Recognition of an inositol monophosphatase family protein by a minibinder

The target is an actinomycete protein of the inositol monophosphatase family, or possibly one domain of it.

Target sequence: MDGTANLVSGLPLCGVSLGLIERGTAVLGVIDLPFLQERYRAADGEGAYCAGQRIAPSPKTQLHDAIVAIGDYAVGDSAAERNLQRLEITRLLAARALRVRMLGSAAIDLAWVAAGRLDASIALSNHPWDMAAGVAIAREAGARVMAADGRPHEVASASTVTAAPGLAKEVLNLLRDSLKVAR

Starting binder, 69 residues: MIEAKKGDRTFYASAEGASEEEEKRLEEILEKIKKEVSDDFSAEEIADLAEGLIDRLTESFYKIFLIKR

Computed backbone of the complex, before any changes:
Amino acid sequence: MDGTANLVSGLPLCGVSLGLIERGTAVLGVIDLPFLQERYRAADGEGAYCAGQRIAPSPKTQLHDAIVAIGDYAVGDSAAERNLQRLEITRLLAARALRVRMLGSAAIDLAWVAAGRLDASIALSNHPWDMAAGVAIAREAGARVMAADGRPHEVASASTVTAAPGLAKEVLNLLRDSLKVAR
Amino acid sequence: MIEAKKGDRTFYASAEGASEEEEKRLEEILEKIKKEVSDDFSAEEIADLAEGLIDRLTESFYKIFLIKR
């Protein structure tokens, strides 16, 4: 699980998330980053906040200016196969983005896209308990939240892609391109 | 990786790196939220309740991490 390896190893990159899904939609999120002393919250219609200050995703429109987070590579059984697309995404990001980050925490990735510290994040596998809070916060901040194929994100979505609004198209194009080589 | 349901509301919680004991504490927090939240609680009121309960949990994580460092 993302964040578990960080905490066990003494890396202060982990979070606590609490989210509310109502009628299939993430409408409330709280993320606490205890070792970074940051707290994010959002409620539907109220905006998104960090420590009482309103947050918004970055205004960047060019992928070559973007810092993009990607989730951890798979480990264990079938990791090589599952990592084919993840490695291709990394290769494409190295060619197209300003920087790539692998922070090991879904909570941090989502909160920091919402706050404009990261410009996009890509998770190719996820669980609702990991994503609900961050999805609510990112949406309320004004970020685009999608499945990897560009469809609107739902609780049942297998993937979560979050991006500054001006970068969503280029991120989705990159993801589509990653499928053309993955085998 | 905790889920609690009440009507058309589903609460999800995650604590990255949580031990089995800490996961049980988080489950208790979600059940308390479920019991205390009525249909007429606003999302903002639920967020206030959740923040208070998360304060208690994350304070415990912070102390444990510092001791093990």
């Amino acid at each position: 699980m993302d964040g578990t390896a960080n905490l066990v190893s003494g890396l202060p990159l982990c979070g606590v998330s609490l989210g509310l899904i109502e009628r299939g939609t993430a409408v409330l999120g709280v993320i606490d980053l205890p070792f970074l002393q940051e707290r994010y919250r959002a409620a539907d219609g109220e905006g998104a906040y960090c420590a009482g200050q309103r947050i918004a995703p970055s205004p960047k429109t060019q992928l070559h200016d973007a810092i993009v987070a990607i989730g951890d590579y798979a480990v264990g059984d079938s990791a090589a196969e599952r990592n084919l697309q993840r490695l291709e995404i990394t290769r494409l990001l190295a060619a197209r983005a300003l920087r790539v980050r692998m922070l090991g925490s879904a909570a941090i990735d989502l909160a920091w896209v919402a706050a404009g510290r990261l410009d996009a994040s890509i998770a190719l596998s996820n669980h609702p308990w990991d994503m609900a809070a961050g999805v609510a916060i990112a949406r309320e901040a004004g970020a685009r939240v999608m499945a990897a194929d560009g469809r609107p994100h739902e609780v049942a979505s297998a993937s979560t892609v979050t991006a500054a609004p001006g970068l969503a198209k280029e991120v989705l194009n990159l993801l589509r391109d990653s499928l053309k080589v993955a085998r | 990786m905790i889920e609690a349901k009440k009507g058309d509301r589903t609460f999800y919680a995650s604590a990255e790196g949580a031990s089995e004991e800490e996961e049980k504490r988080l489950e208790e927090i979600l059940e308390k939220i479920k019991k205390e939240v009525s249909d007429d609680f606003s999302a903002e009121e639920i967020a206030d309740l959740a923040e208070g309960l998360i304060d208690r949990l994350t304070e415990s994580f912070y102390k444990i991490f510092l001791i093990k460092r």

The target's site combines an exposed strand, V16 to E22, with a hydrophobic surface around L18, L28 and V30, bordered by R39 and R41. The binder pairs its second strand with the exposed one and lays its second helix across that surface. All structures and outcomes here are computed, and none is measured. Each candidate is made from the current lead, initially the starting binder.

1. Carrying Y to H at position 12, the binder forms a predicted interaction that roughly matches the current lead's. The smaller ring leaves target P128 and A132 but still touches I21 and W129, and the backbone bond to target G19 survives. Tyrosine's full reach appears dispensable. The lead stands.

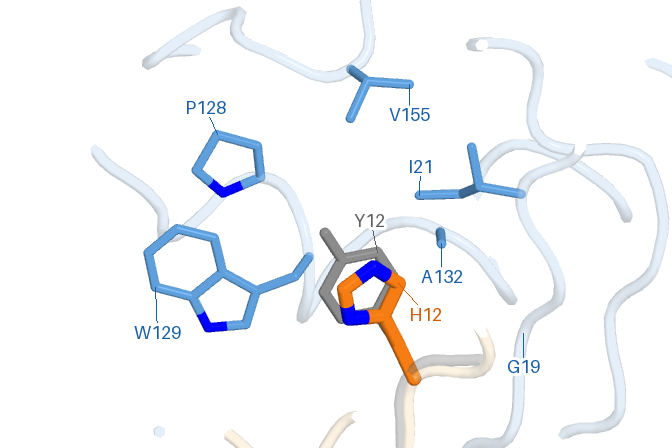
Y to H at position 12 near target I21 and W129, with the old side chain gray, the new one orange and target residues blue. Only one of the repeated predictions is pictured each time, with dashes for its possible hydrogen bonds; some don't hold up in repeat predictions, and the text doesn't count them.

2. In simulations, the candidate with Y to R at position 62 and F to L at position 65 is predicted to bind about as favorably as the current lead. Arginine trades packing on target F35 for packing and a backbone hydrogen bond at P34, while leucine keeps target L7 and F35. The exchanges seem to balance, and neither is kept.

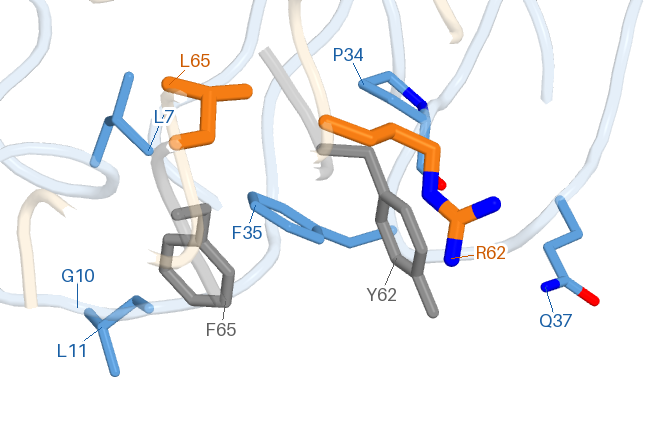
Y to R at position 62 and F to L at position 65, near target L7, P34 and F35.

3. With I to V at position 2, A to E at position 13 and F to M at position 65, predicted binding is greatly reduced. Valine loses only a marginal contact, and methionine retains phenylalanine's partners. Glutamate places a charge against hydrophobic target L18, a plausible cost, though this is not tested alone. The candidate is dropped.

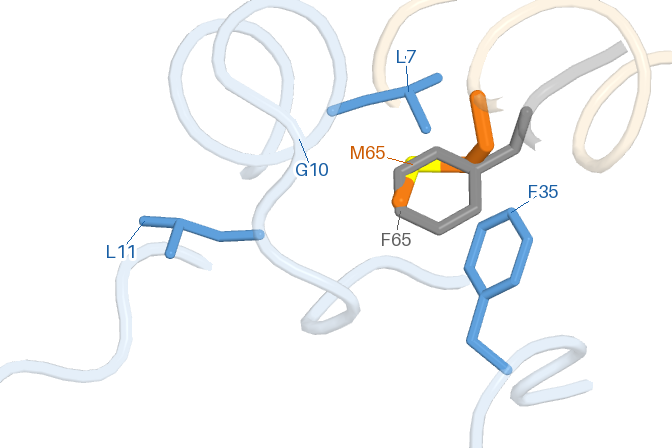
F to M at position 65, near target L7, G10 and F35.

4. Carrying G to Y at position 17, the binder forms a weaker predicted interaction than the current lead and is discarded. Tyrosine packs on target L7, but glycine's backbone hydrogen bond to target T4 disappears. A bulky, rigid ring may fit this loop poorly.

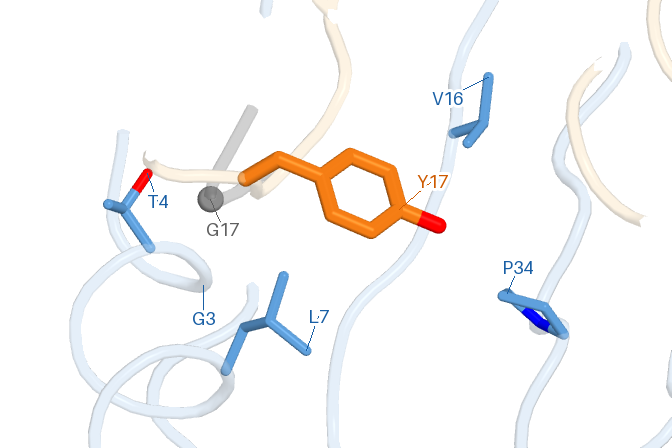
G to Y at position 17, near target T4 and L7.

5. The candidate with M to L at position 1 and D to Y at position 55 is modelled to bind about as favorably as the current lead, which stays. Leucine still touches target W129. Tyrosine packs on target R39 in place of a salt bridge, suggesting that this charge pair is replaceable.

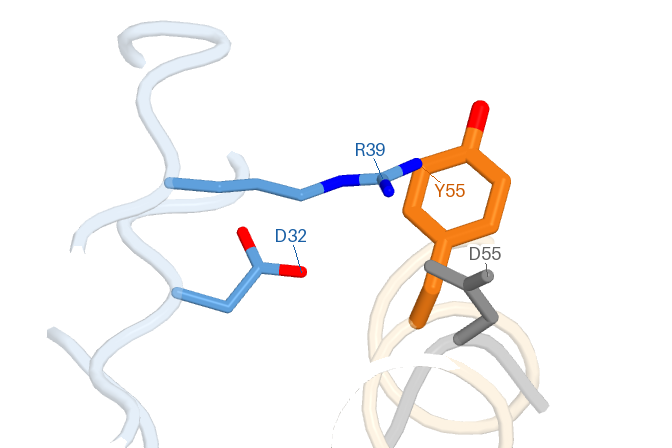
D to Y at position 55, near target D32 and R39.

6. With E to D at position 16, E to M at position 44 and F to L at position 65, binding is predicted to be maintained. The shorter aspartate loses hydrogen bonds to target A106 and A107 but holds G15 and S105. Methionine removes a like-charge pairing with target E46, yet a backbone bond to target R41 is lost. Leucine again keeps target L7 and F35. Nothing is carried forward.

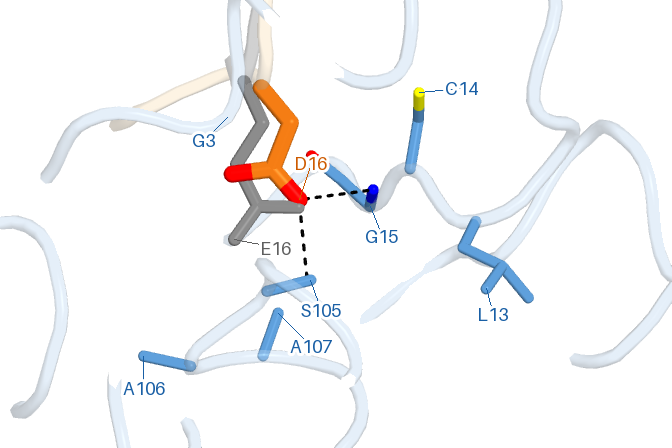
E to D at position 16, near target G15, S105, A106 and A107.

7. Carrying E to D at position 16, S to D at position 19 and A to K at position 43, the binder forms a stronger predicted interaction and becomes the current lead. Binder D16 holds target G15 and S105 as before, and binder D19 makes no lasting contact. Where alanine only grazed the target, lysine forms a salt bridge with E22 and packs on V27, L28, A43 and D44. Its reach and charge plausibly help, although the mutations share the credit.

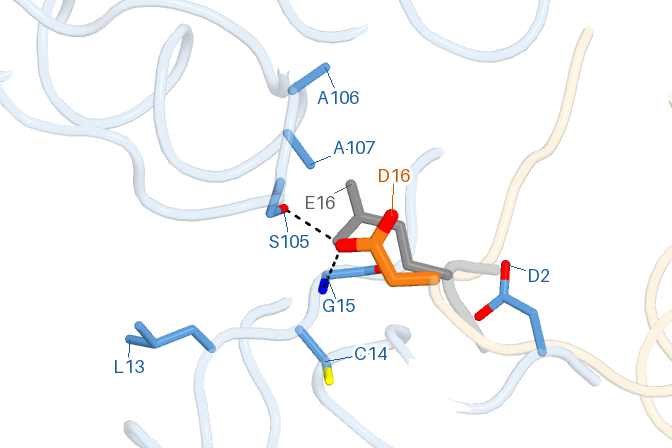
E to D at position 16, near target C14, G15 and S105.

8. In simulations, the candidate with I to V at position 2 and E to L at position 44 is predicted to bind much like the current lead and is not kept. Valine stays off the target. Leucine packs on target E46, removing the like-charge pairing but also the backbone bond to target R41. This result makes valine a less likely culprit in candidate 3.

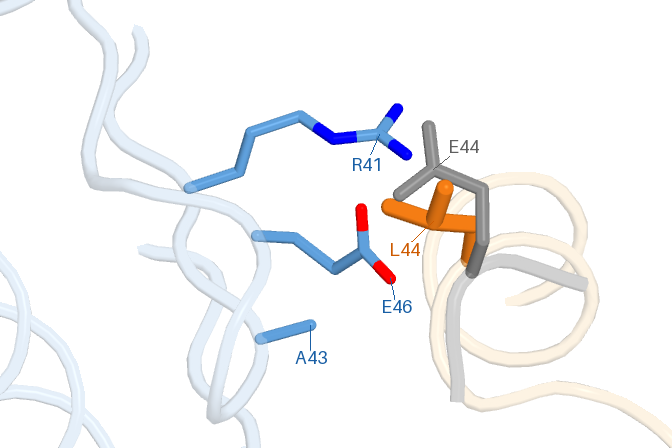
E to L at position 44, near target R41 and E46.

9. With D to T at position 48 and L to I at position 57, binding is expected to be maintained, and the lead stands. Threonine hydrogen-bonds to target R41 in place of a salt bridge, and isoleucine preserves packing on target V16. A neutral polar partner apparently suffices at position 48.

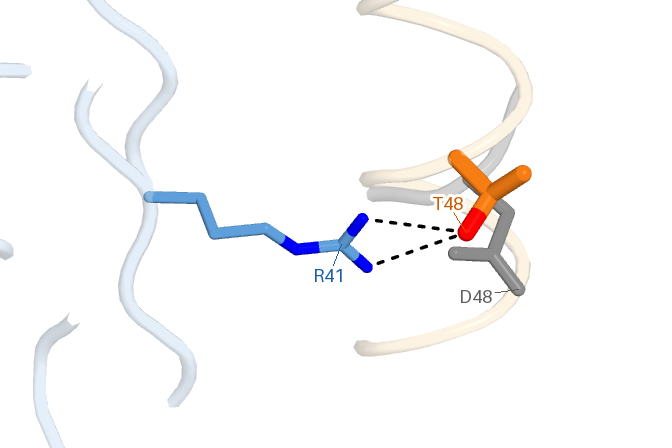
D to T at position 48, beside target R41.

10. Carrying Y to V at position 12, G to M at position 17 and F to L at position 61, the binder forms a predicted interaction comparable to the current lead's. Valine abandons target P128, W129 and A132 but retains I21 and the backbone bond to G19. Methionine gains target L7 as position 61 loses it. Strand pairing seems to matter more than a ring at position 12. None of these is adopted.

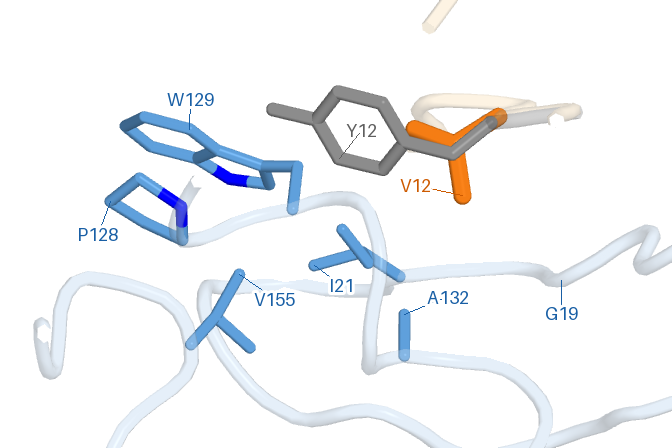
Y to V at position 12, near target G19, I21 and W129.

11. The candidate with F to V at position 11, A to G at position 15 and Y to H at position 62 is modelled to bind far less favorably and is dropped. Valine touches target L18 instead of L20, and glycine gives up packing on target V16. Histidine keeps target P34 and F35 and adds a hydrogen bond. Suspicion therefore falls on the strand, which loses hydrophobic cover and may become more flexible.

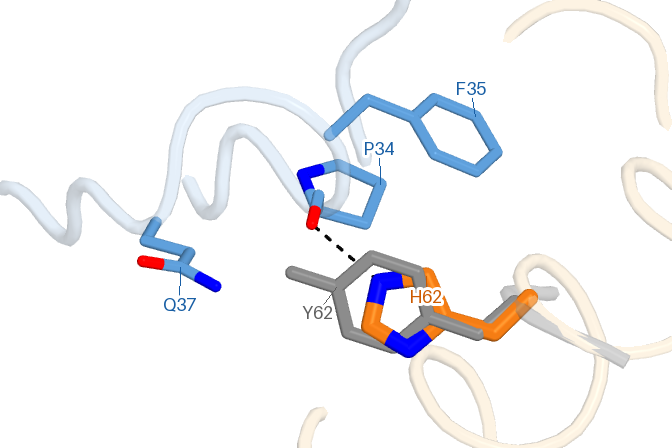
Y to H at position 62, near target P34 and F35.

12. With I to F at position 46 and F to M at position 61, predicted binding falls sharply, so the lead stays. Phenylalanine adds target L20 to its L28 contact, while methionine moves from target L7 to V16, P34 and F35. Binder K43 loses its salt bridge with target E22. The ring at position 46 may crowd its neighbors, but the contacts hardly explain so large a decline.

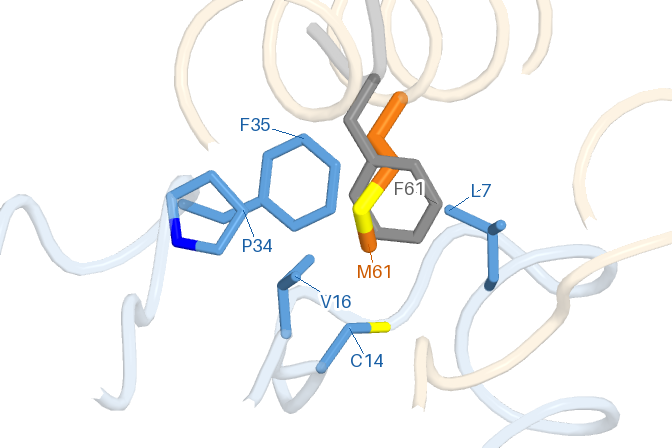
F to M at position 61, near target L7, V16, P34 and F35.

13. Carrying A to M at position 50, the binder forms a stronger predicted interaction than the current lead and replaces it. Alanine touches only target L18, whereas methionine extends across L18, G19 and L20. Binder I46 and I54 also gain hydrophobic contacts. This single mutation suggests that a long, flexible, nonpolar side chain fills space left beneath the helix.

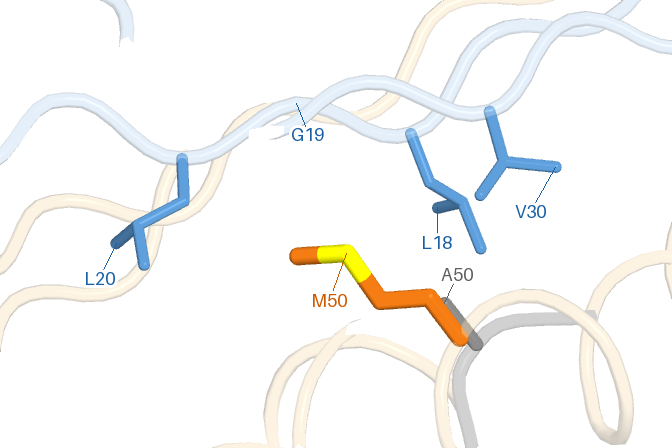
A to M at position 50, near target L18, G19 and L20.

14. In simulations, the candidate with S to V at position 14 and F to N at position 61 is predicted to bind less favorably and is discarded. Valine preserves strand pairing but loses serine's hydrogen bond to target D130 and packing on W129. Asparagine leaves the patch that phenylalanine now covers, including target V16, P34 and F35. Either loss could contribute, though candidate 1 loses the same serine contacts without evident cost.

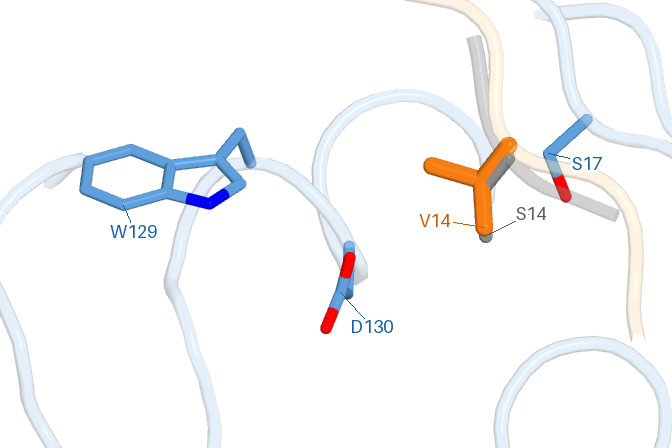
S to V at position 14, near target S17, W129 and D130.

15. With S to K at position 14, A to L at position 15 and E to S at position 22, binding is expected to be reduced, and the lead stands. Lysine forms a salt bridge with target D130 and reaches D2, leucine packs on target V16, and binder position 22 stays clear. Binder M50 and F65 lose target L20 and P12 respectively. The larger strand residues may shift the fit, but the contacts give no clear cause.

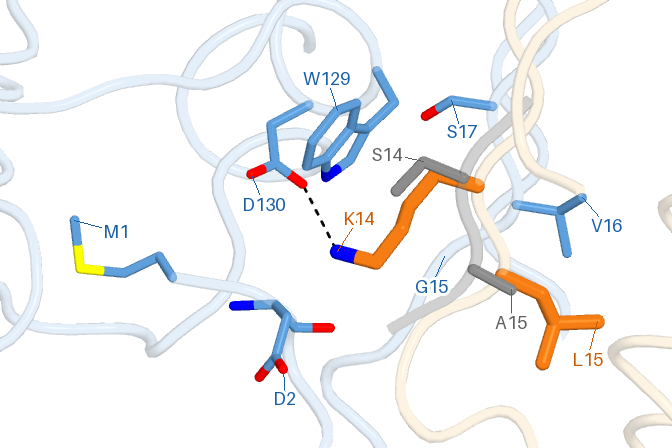
S to K at position 14 and A to L at position 15, near target D2, V16 and D130.

16. Carrying G to N at position 17 and A to L at position 47, the binder forms a stronger predicted interaction and becomes the current lead. Asparagine packs on target L7. Where alanine made only glancing contact, leucine covers target L28, V30, R41, A42 and A43, and binder M50 shifts from target L20 onto L28 and V30. Fuller hydrophobic packing is a likely explanation, though neither mutation is isolated.

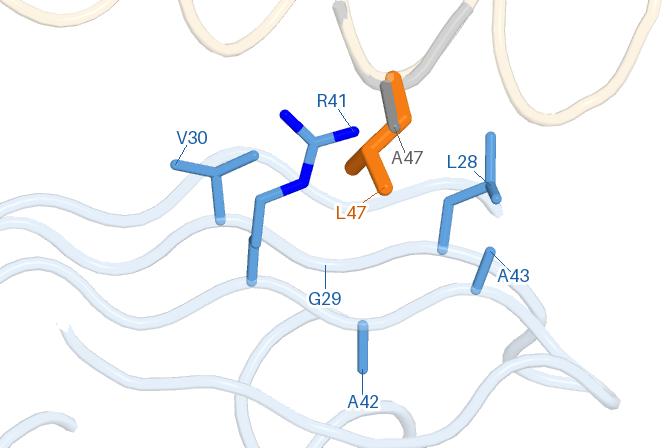
A to L at position 47, near target L28, V30 and R41.

17. The candidate with S to T at position 38, L to Y at position 57 and T to A at position 58 is modelled to bind less favorably and is dropped. Position 38 stays off the target. Tyrosine loses leucine's packing on target V16 and L18, and alanine loses threonine's on V16 and P34. Uncovering this hydrophobic surface probably accounts for the decline.

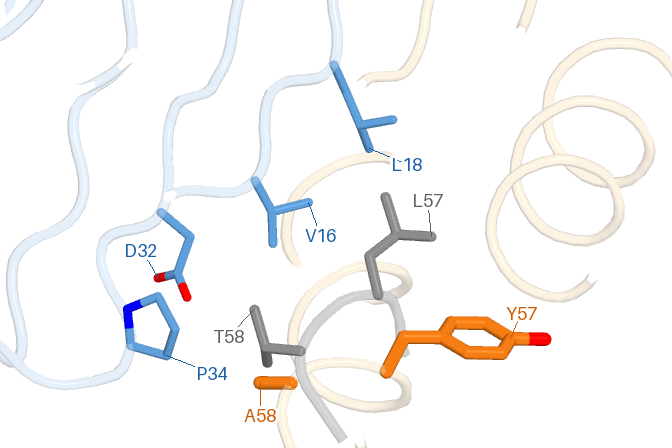
T to A at position 58 and L to Y at position 57, near target V16, L18 and P34.

Candidate 16 is the best overall, with a confidently modelled interface and far stronger predicted binding than the starting binder. It accumulates D16, N17, D19, K43, L47 and M50.

Final sequence: MIEAKKGDRTFYASADNADEEEEKRLEEILEKIKKEVSDDFSKEEILDLMEGLIDRLTESFYKIFLIKR

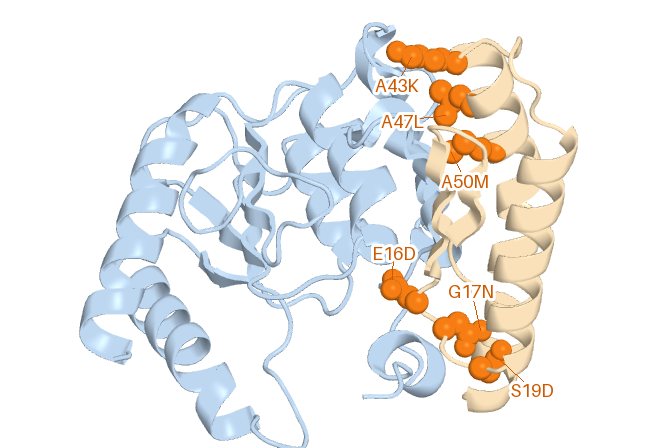
The final complex, with the target pale blue, the binder pale orange and side chains that differ from the start as orange spheres.

The predictions favor a binder strand, positions 8 to 16, that pairs with the target's backbone, with F11 covering target L20, small residues at 13 to 15 and an acidic residue at 16 bonding to target G15 and S105. Along the helix they favor aliphatic side chains at 46, 47, 50, 54 and 57 over target V16, L18, L28 and V30, with methionine at 50 the best-supported choice. Binder T58 and F61 extend this cover toward target P34 and F35, while binder K43 and E51 meet opposite charges at the rim. Positions 12, 44, 48, 55 and 65 appear tolerant.

The predictions disfavor tyrosine at 17. Less certainly, because these mutations come in combinations, they argue against a charge at 13, valine at 11, glycine at 15, a ring at 46 or 57, alanine at 58 and a small polar residue at 61.